# Redesigning a nanobody against a MazF family protein

Target, from the MazF family toxin-antitoxin system of Paucilactobacillus suebicus: MALVESEDGKTRPILILETDGNGIKFFKITSKYENKSAFIKAQYFPITDWNAVGLTKPSYIDTGKIYNIDNLVSFNIKQIGILPVDDINKLAQFIREYQMRIKKLNE

Starting nanobody: QVQLVESGGGLVQPGGSLRLSCAASRSISSFLLMGWYRQAPGKERESVASHVLRSTTNYADSVKGRFTISRDNAKNTVYLQMNSLKPEDTAVYYCTTIDLSTFETSWGQGTQVTVSS

Here is the predicted structure of the unmutated complex.
Amino acid sequence: MALVESEDGKTRPILILETDGNGIKFFKITSKYENKSAFIKAQYFPITDWNAVGLTKPSYIDTGKIYNIDNLVSFNIKQIGILPVDDINKLAQFIREYQMRIKKLNE
Amino acid sequence: QVQLVESGGGLVQPGGSLRLSCAASRSISSFLLMGWYRQAPGKERESVASHVLRSTTNYADSVKGRFTISRDNAKNTVYLQMNSLKPEDTAVYYCTTIDLSTFETSWGQGTQVTVSS
Repeated sequence: MALVESEDGKTRPILILETDGNGIKFFKITSKYENKSAFIKAQYFPITDWNAVGLTKPSYIDTGKIYNIDNLVSFNIKQIGILPVDDINKLAQFIREYQMRIKKLNE
Repeated sequence: QVQLVESGGGLVQPGGSLRLSCAASRSISSFLLMGWYRQAPGKERESVASHVLRSTTNYADSVKGRFTISRDNAKNTVYLQMNSLKPEDTAVYYCTTIDLSTFETSWGQGTQVTVSS
């Protein structure tokens, strides 16, 4: 888990998936869940113990898109926590089962 | 599909040491997670040690200070150094990976570790 600060001073929690010398791949993390469509919610993985991983409120991993930062020089990144191994395994399963959840929604 | 081959298991006395190896059929830098689980007779499989995101390591509380996970990227191999072994460490040890691009989980066939006098 990390916080990413943009040039406008806003910060967003992210789950970093990969780093190399020039870039970072990540999922966005959001607390805005209630007002999302069922199809959007099908991509939101609930973080079980969000407090323990450095988050301040119930939060979800948005698995809908992997984002890239290609040049770290323009961003401030601060580590705030580590996702437990059990949650990483559940996240991987959640992503693999996405098509099943979409089928159920299309009834 | 990735192939995982564990080695280094065996019989050892309490207090002894073993080093497990897991060789992967492709680059280990392509895994979100690569690590070790174990399963004792009559128990559920449990996490022992893992690398997450290439730099983060995690250990079960029962092995902290005794076991060390490491890797050799050039050999596509992850190691588990097990020191101060106890009878309760007796289990089949499995290597596991989660693919970073597909999120598929792969398992090795396991290697037996037996700690007995």

The site joined target strand residues I16, L17, E18 and F27, loop residue I82, and helical residues V85, I88, N89, A92, I95 and R96. The nanobody met this largely hydrophobic surface with its three complementarity-determining regions (CDRs) and framework residue Y37. Numbering is sequential along each chain.

All structures and outcomes here were computed, not measured. Each variant was made from, and compared with, the incumbent, the best design up to that point.

## 1. L33T/L53P/N58Q

In CDR1, L33 rested on target I88; in CDR2, L53 touched target I16 and L17, and N58 touched V85. The variant scored above the starting design and became the incumbent.

T33 and P53 barely reached the target, but Q58 packed against target I82 and P84 and hydrogen-bonded to the backbone of L83 and V85. Glutamine's extra reach may have offset lost packing around target I88, although its contribution was not isolated.

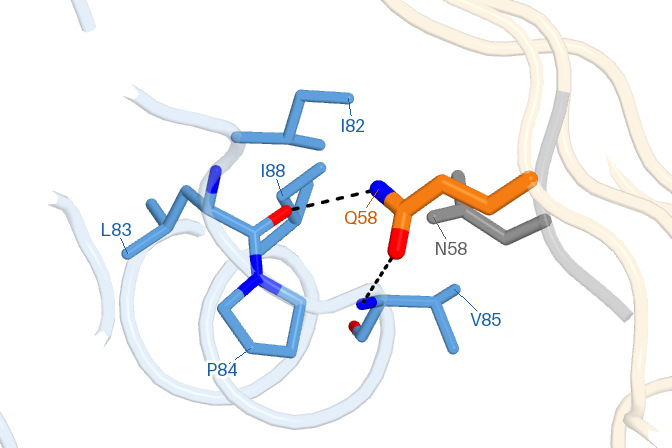
N58Q near target I82, L83, P84 and V85, with the old side chain gray, the new one orange and target residues blue. Each close-up shows one of several predicted models, with close polar atoms joined by dashes; the text counts only contacts that most of the models share.

## 2. L32I/T56E/I98V

L32 (CDR1) contacted target L17, T56 (CDR2) target I82, and I98 (CDR3) target A92. The predicted effect was strongly negative.

No reliable complex emerged. A charge beside hydrophobic I82 may have been costly, as may reshaping the other two side chains.

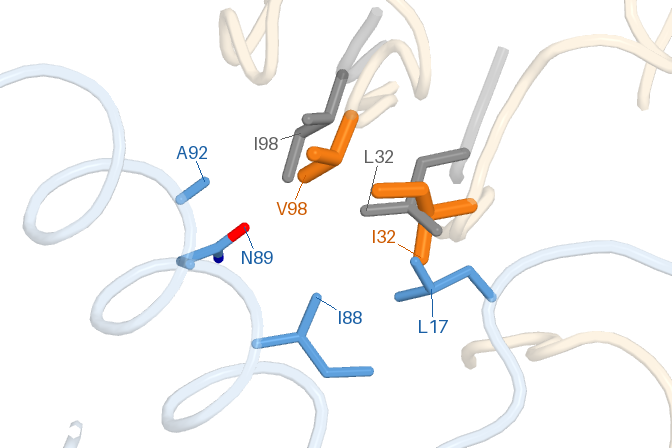
I98V and L32I with target L17, I88, N89 and A92.

## 3. R54L

R54, in CDR2, hydrogen-bonded to the backbone of target T19. The variant was predicted to bind much more tightly and took over as incumbent.

L54 packed against target I16. Elsewhere, binder V52 gained target V85 and I88, and binder Y37 hydrogen-bonded to target D86. Leucine probably suited this nonpolar patch of strand better than a flexible, charged arginine, and the gain belonged to this mutation alone.

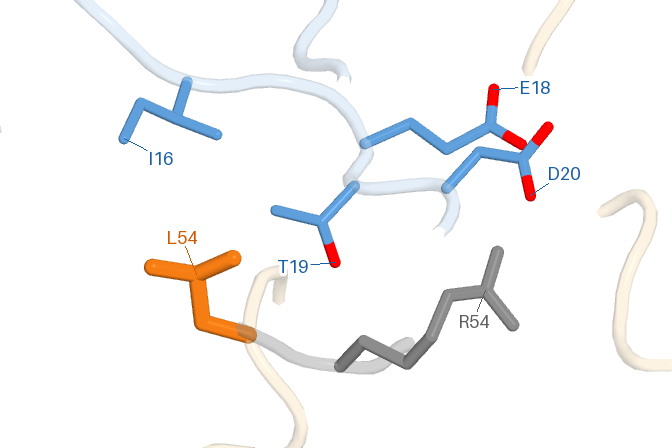
R54L beside target I16, E18, T19 and D20.

## 4. I98W/F103L/E104Q

In CDR3, I98 lay against target I88, N89 and A92. F103 nestled among target F27, I66, A92 and I95, with a backbone hydrogen bond to R96, which binder E104 also touched. The variant scored far below the incumbent.

Its placement was uncertain. Tryptophan may have crowded the helix, while the other mutations removed an aromatic ring and a charge complementary to arginine.

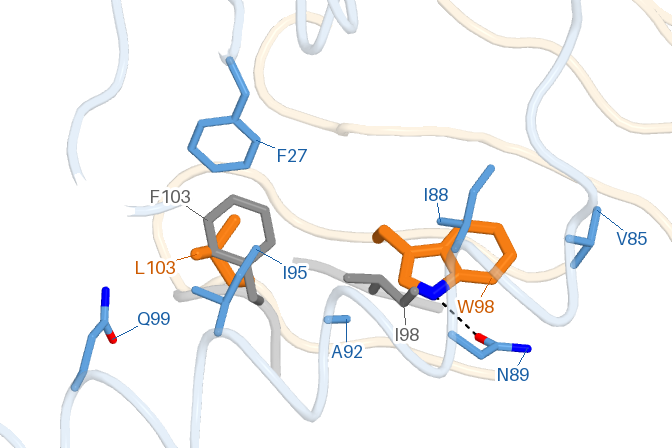
F103L and I98W near target F27, I88, A92 and I95.

## 5. S50L/L54T/F103M

S50 (CDR2) touched target V85, L54 touched target I16, and F103 occupied its hydrophobic pocket. These mutations were expected to reduce affinity sharply.

The complex could not be modelled confidently. Threonine offers less nonpolar surface than leucine, and methionine lacks a flat ring; either could have mattered, as could added bulk at 50.

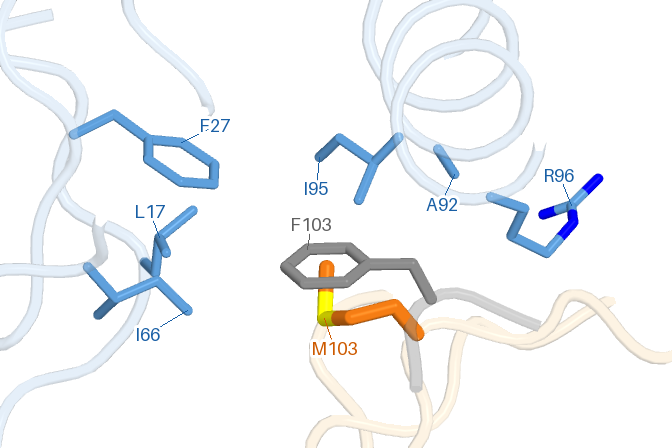
F103M, laid onto the incumbent's pose, among target F27, I66, A92 and I95.

## 6. L32N/V52G/P53T

L32 bridged target L17 and I88, V52 met target V85 and I88, and P53 met target L17. The variant underperformed badly in silico.

No dependable pose was found. The mutations stripped away nonpolar surface and, by adding glycine and removing proline, may have loosened CDR2.

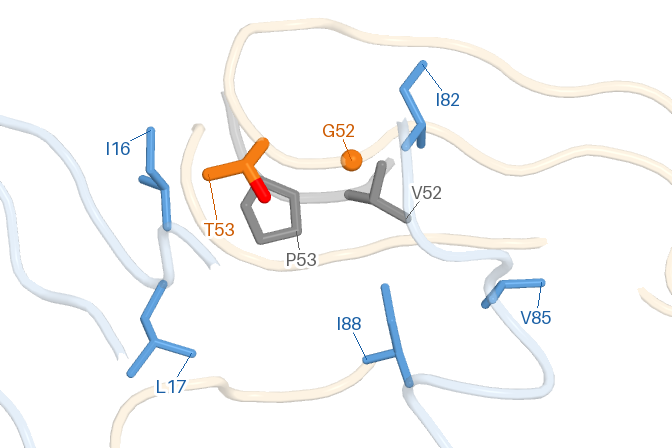
P53T and V52G with target I16, L17, V85 and I88.

## 7. L54M/I98Q

L54 rested on target I16, and I98 on target I88, N89 and A92. Much weaker binding was predicted.

The pose was unresolved. Since methionine preserves hydrophobicity, the polar amide at 98 was the likelier cause, though neither mutation was tested alone.

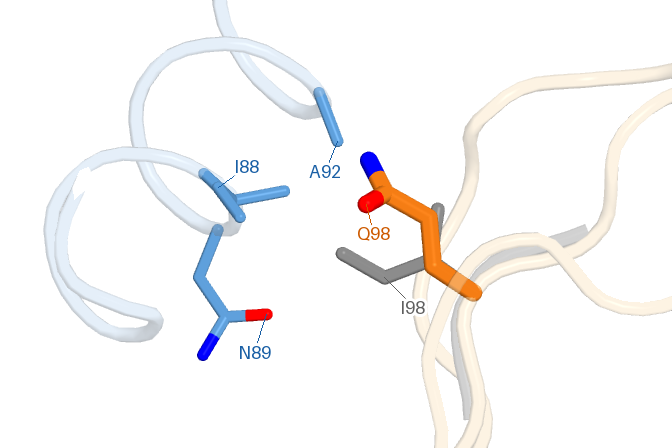
I98Q, superimposed on the incumbent's pose, beside target I88, N89 and A92.

## 8. L32S/T33N/E104L

L32 touched target L17 and I88, T33 also touched I88, and E104 lay against target R96. The variant fell far below the incumbent's score.

The nanobody had no convincing placement. A more polar CDR1 may have matched its hydrophobic partners poorly, and leucine could not offer R96 an opposite charge.

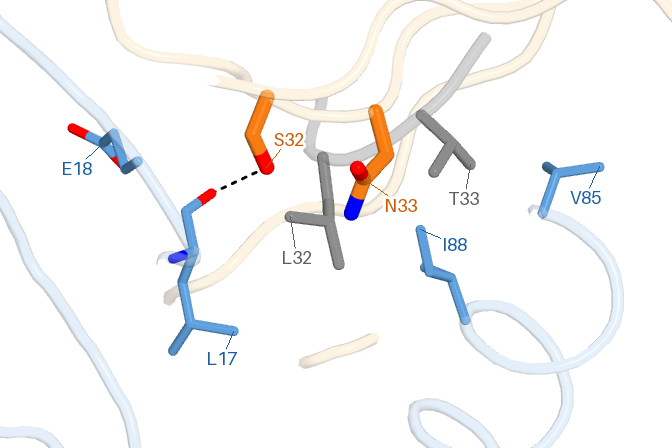
L32S and T33N near target L17, E18, V85 and I88.

## 9. P53M/Q58I/F103S

P53 contacted target L17, Q58 bonded to the target backbone at L83 and V85, and F103 sat between target F27 and I95. A large loss of affinity was expected.

No trustworthy complex resulted. Isoleucine cannot make glutamine's side-chain hydrogen bonds, and serine would probably leave the pocket largely empty.

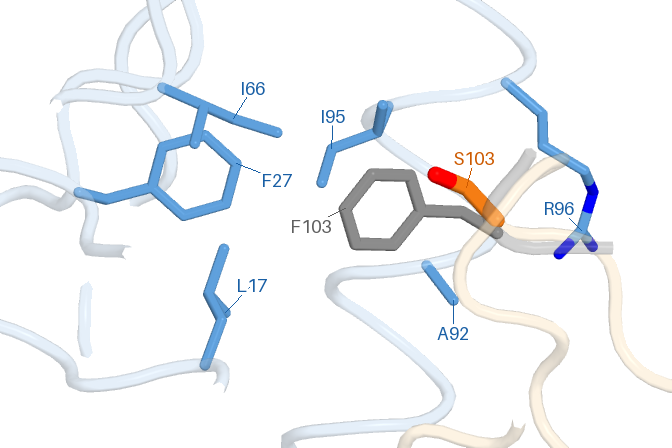
F103S, overlaid on the incumbent's pose, with target F27, I66, A92 and I95.

## 10. L32E/I98S

Both L32 and I98 touched target I88, with L32 also reaching L17 and I98 reaching N89 and A92. The predicted effect was heavily negative.

The binding arrangement was uncertain. Burying a carboxylate and a hydroxyl against mostly nonpolar residues would plausibly be unfavorable.

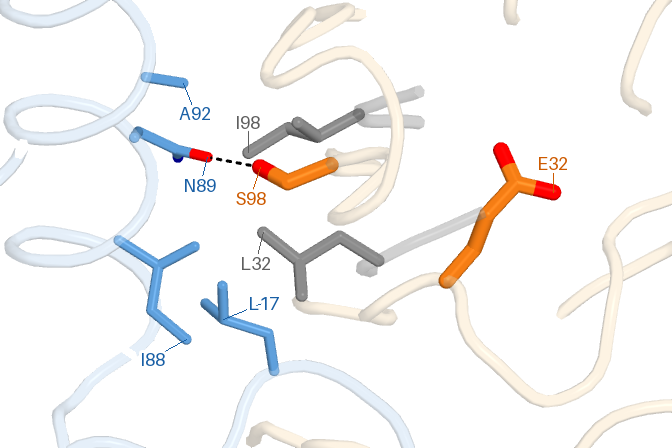
I98S and L32E beside target L17, I88, N89 and A92.

## 11. V52Q/T56I

V52 packed against target V85 and I88, and T56 against target I82. This variant outperformed the incumbent in silico and replaced it.

Q52 kept the I88 contact and I56 kept I82. Binder Q58 gained packing on target V85, while binder T33, Y37 and S50 lost contacts with I88, D86 and V85, respectively. Isoleucine may have been a better hydrophobic match for I82, but the contacts did not clearly explain the gain.

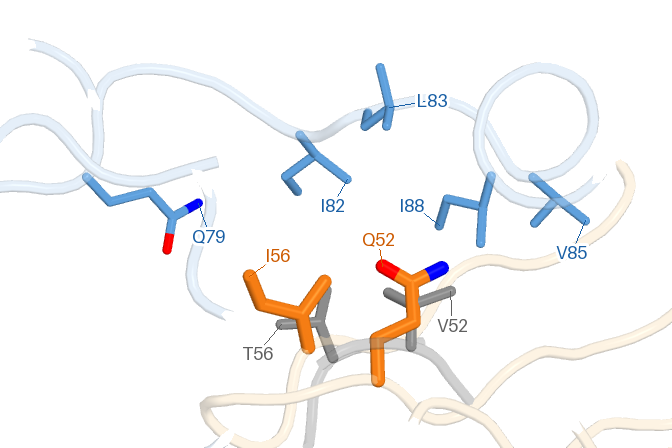
V52Q and T56I with target Q79, I82, V85 and I88.

## 12. F103V/E104Y

F103 filled the pocket lined by target F27, I66, A92 and I95, and E104 adjoined target R96. The variant was predicted to bind far more weakly.

It yielded no reliable pose. Valine was probably too short for the pocket, and tyrosine removed the negative charge beside R96.

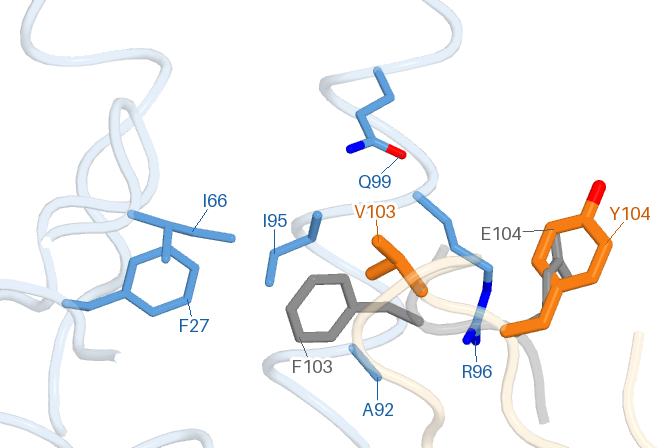
F103V and E104Y near target F27, I66, I95 and R96.

## 13. S29R/L32F/F103V

S29 (CDR1) grazed target E18, L32 touched target L17, and F103 held the same pocket. The variant scored far below the incumbent.

R29 formed a salt bridge with target D20, and F32 spread across target L15, I16, L17 and I88. V103 retained target A92, I95 and the R96 backbone bond but lost F27 and I66. Incomplete filling of the pocket may have outweighed the new contacts, although binder L54, Q58 and I98 also lost packing.

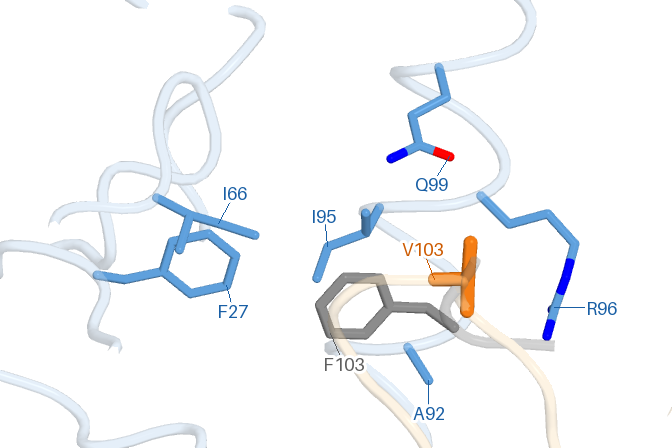
F103V with target F27, I66, A92, I95 and R96.

## 14. S50R

S50 only brushed target V85. The mutation was expected to reduce affinity greatly.

Yet R50 packed against V85 and hydrogen-bonded to target N89, and binder T33 regained target I88. These contacts did not explain the loss; partly burying a large charged group may have cost more than they returned.

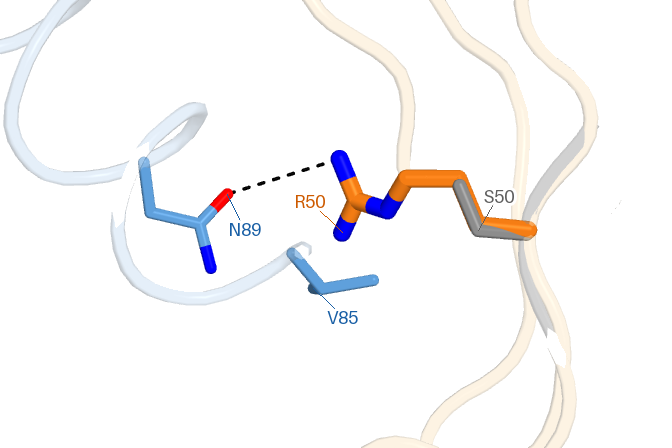
S50R beside target V85 and N89.

## 15. T102Y

T102, in CDR3, made marginal contact with target R96. The variant underperformed by a wide margin in silico.

Y102 only skimmed target R96 and Q99. Binder T33 and P53 gained contacts, but binder E104 lost its packing on R96. The bulky ring may have disturbed CDR3 without finding a surface of its own.

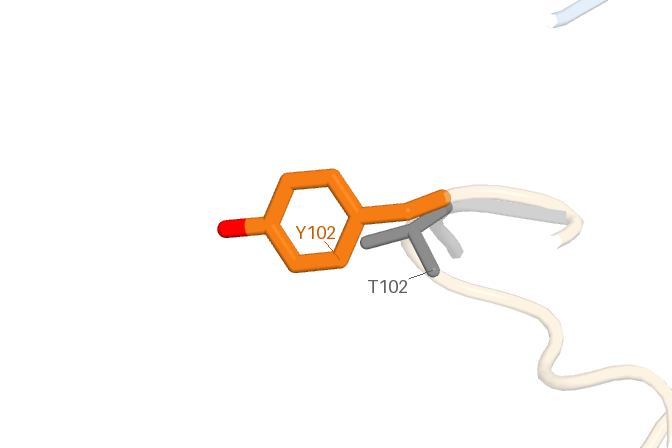
T102Y, with no target residue close enough to be drawn.

## 16. L100I/E104D

L100, in CDR3, lay on target L17 and E18, and E104 on target R96. The predicted effect was negative.

I100 kept both partners, whereas D104 scarcely reached R96. Aspartate preserves the charge but is shorter, so reach may have mattered, though isoleucine's different branching could also have contributed.

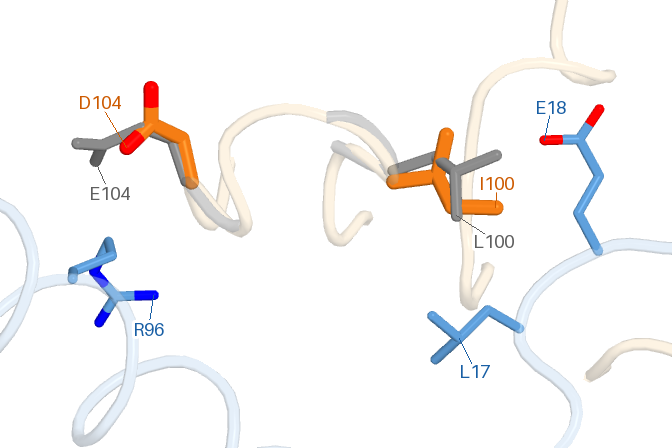
L100I and E104D with target L17, E18 and R96.

## What the target wants

The best design was variant 11, carrying L33T/V52Q/L53P/R54L/T56I/N58Q. It scored far above the start, with a confidently predicted interface.

Final sequence: QVQLVESGGGLVQPGGSLRLSCAASRSISSFLTMGWYRQAPGKERESVASHQPLSITQYADSVKGRFTISRDNAKNTVYLQMNSLKPEDTAVYYCTTIDLSTFETSWGQGTQVTVSS

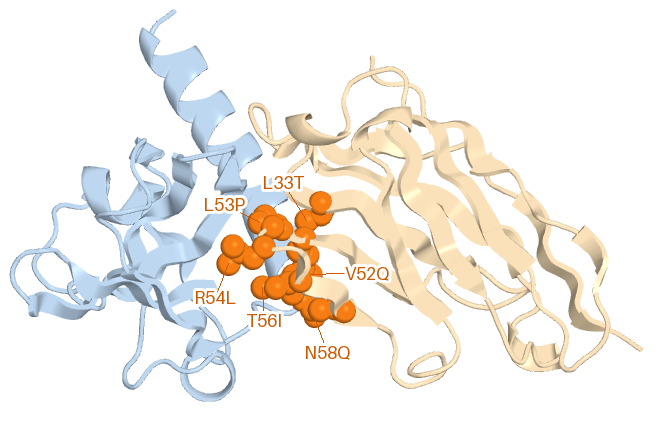
The final complex, with the target pale blue, the binder pale orange and side chains differing from the start as orange spheres.

The predictions favored hydrophobic side chains along the target's strand: L32, P53 and L100 on target L17 and, best supported, L54 on target I16 and T19. Binder I56 covered target I82, I98 met target A92, and F103 filled the pocket of target F27, I66, A92 and I95. Every variant replacing L32, I98 or F103 fared much worse, although always with other mutations present.

Among polar residues, the predictions favored keeping Q58 for the target L83 backbone, Y37 for target N89, and the long, acidic E104 beside target R96; Q52 was accommodated against target I88. They argued against arginine at binder positions 50 and 54 and tyrosine at 102 and, less directly, against polar groups at 32 and 98 or smaller side chains at 103.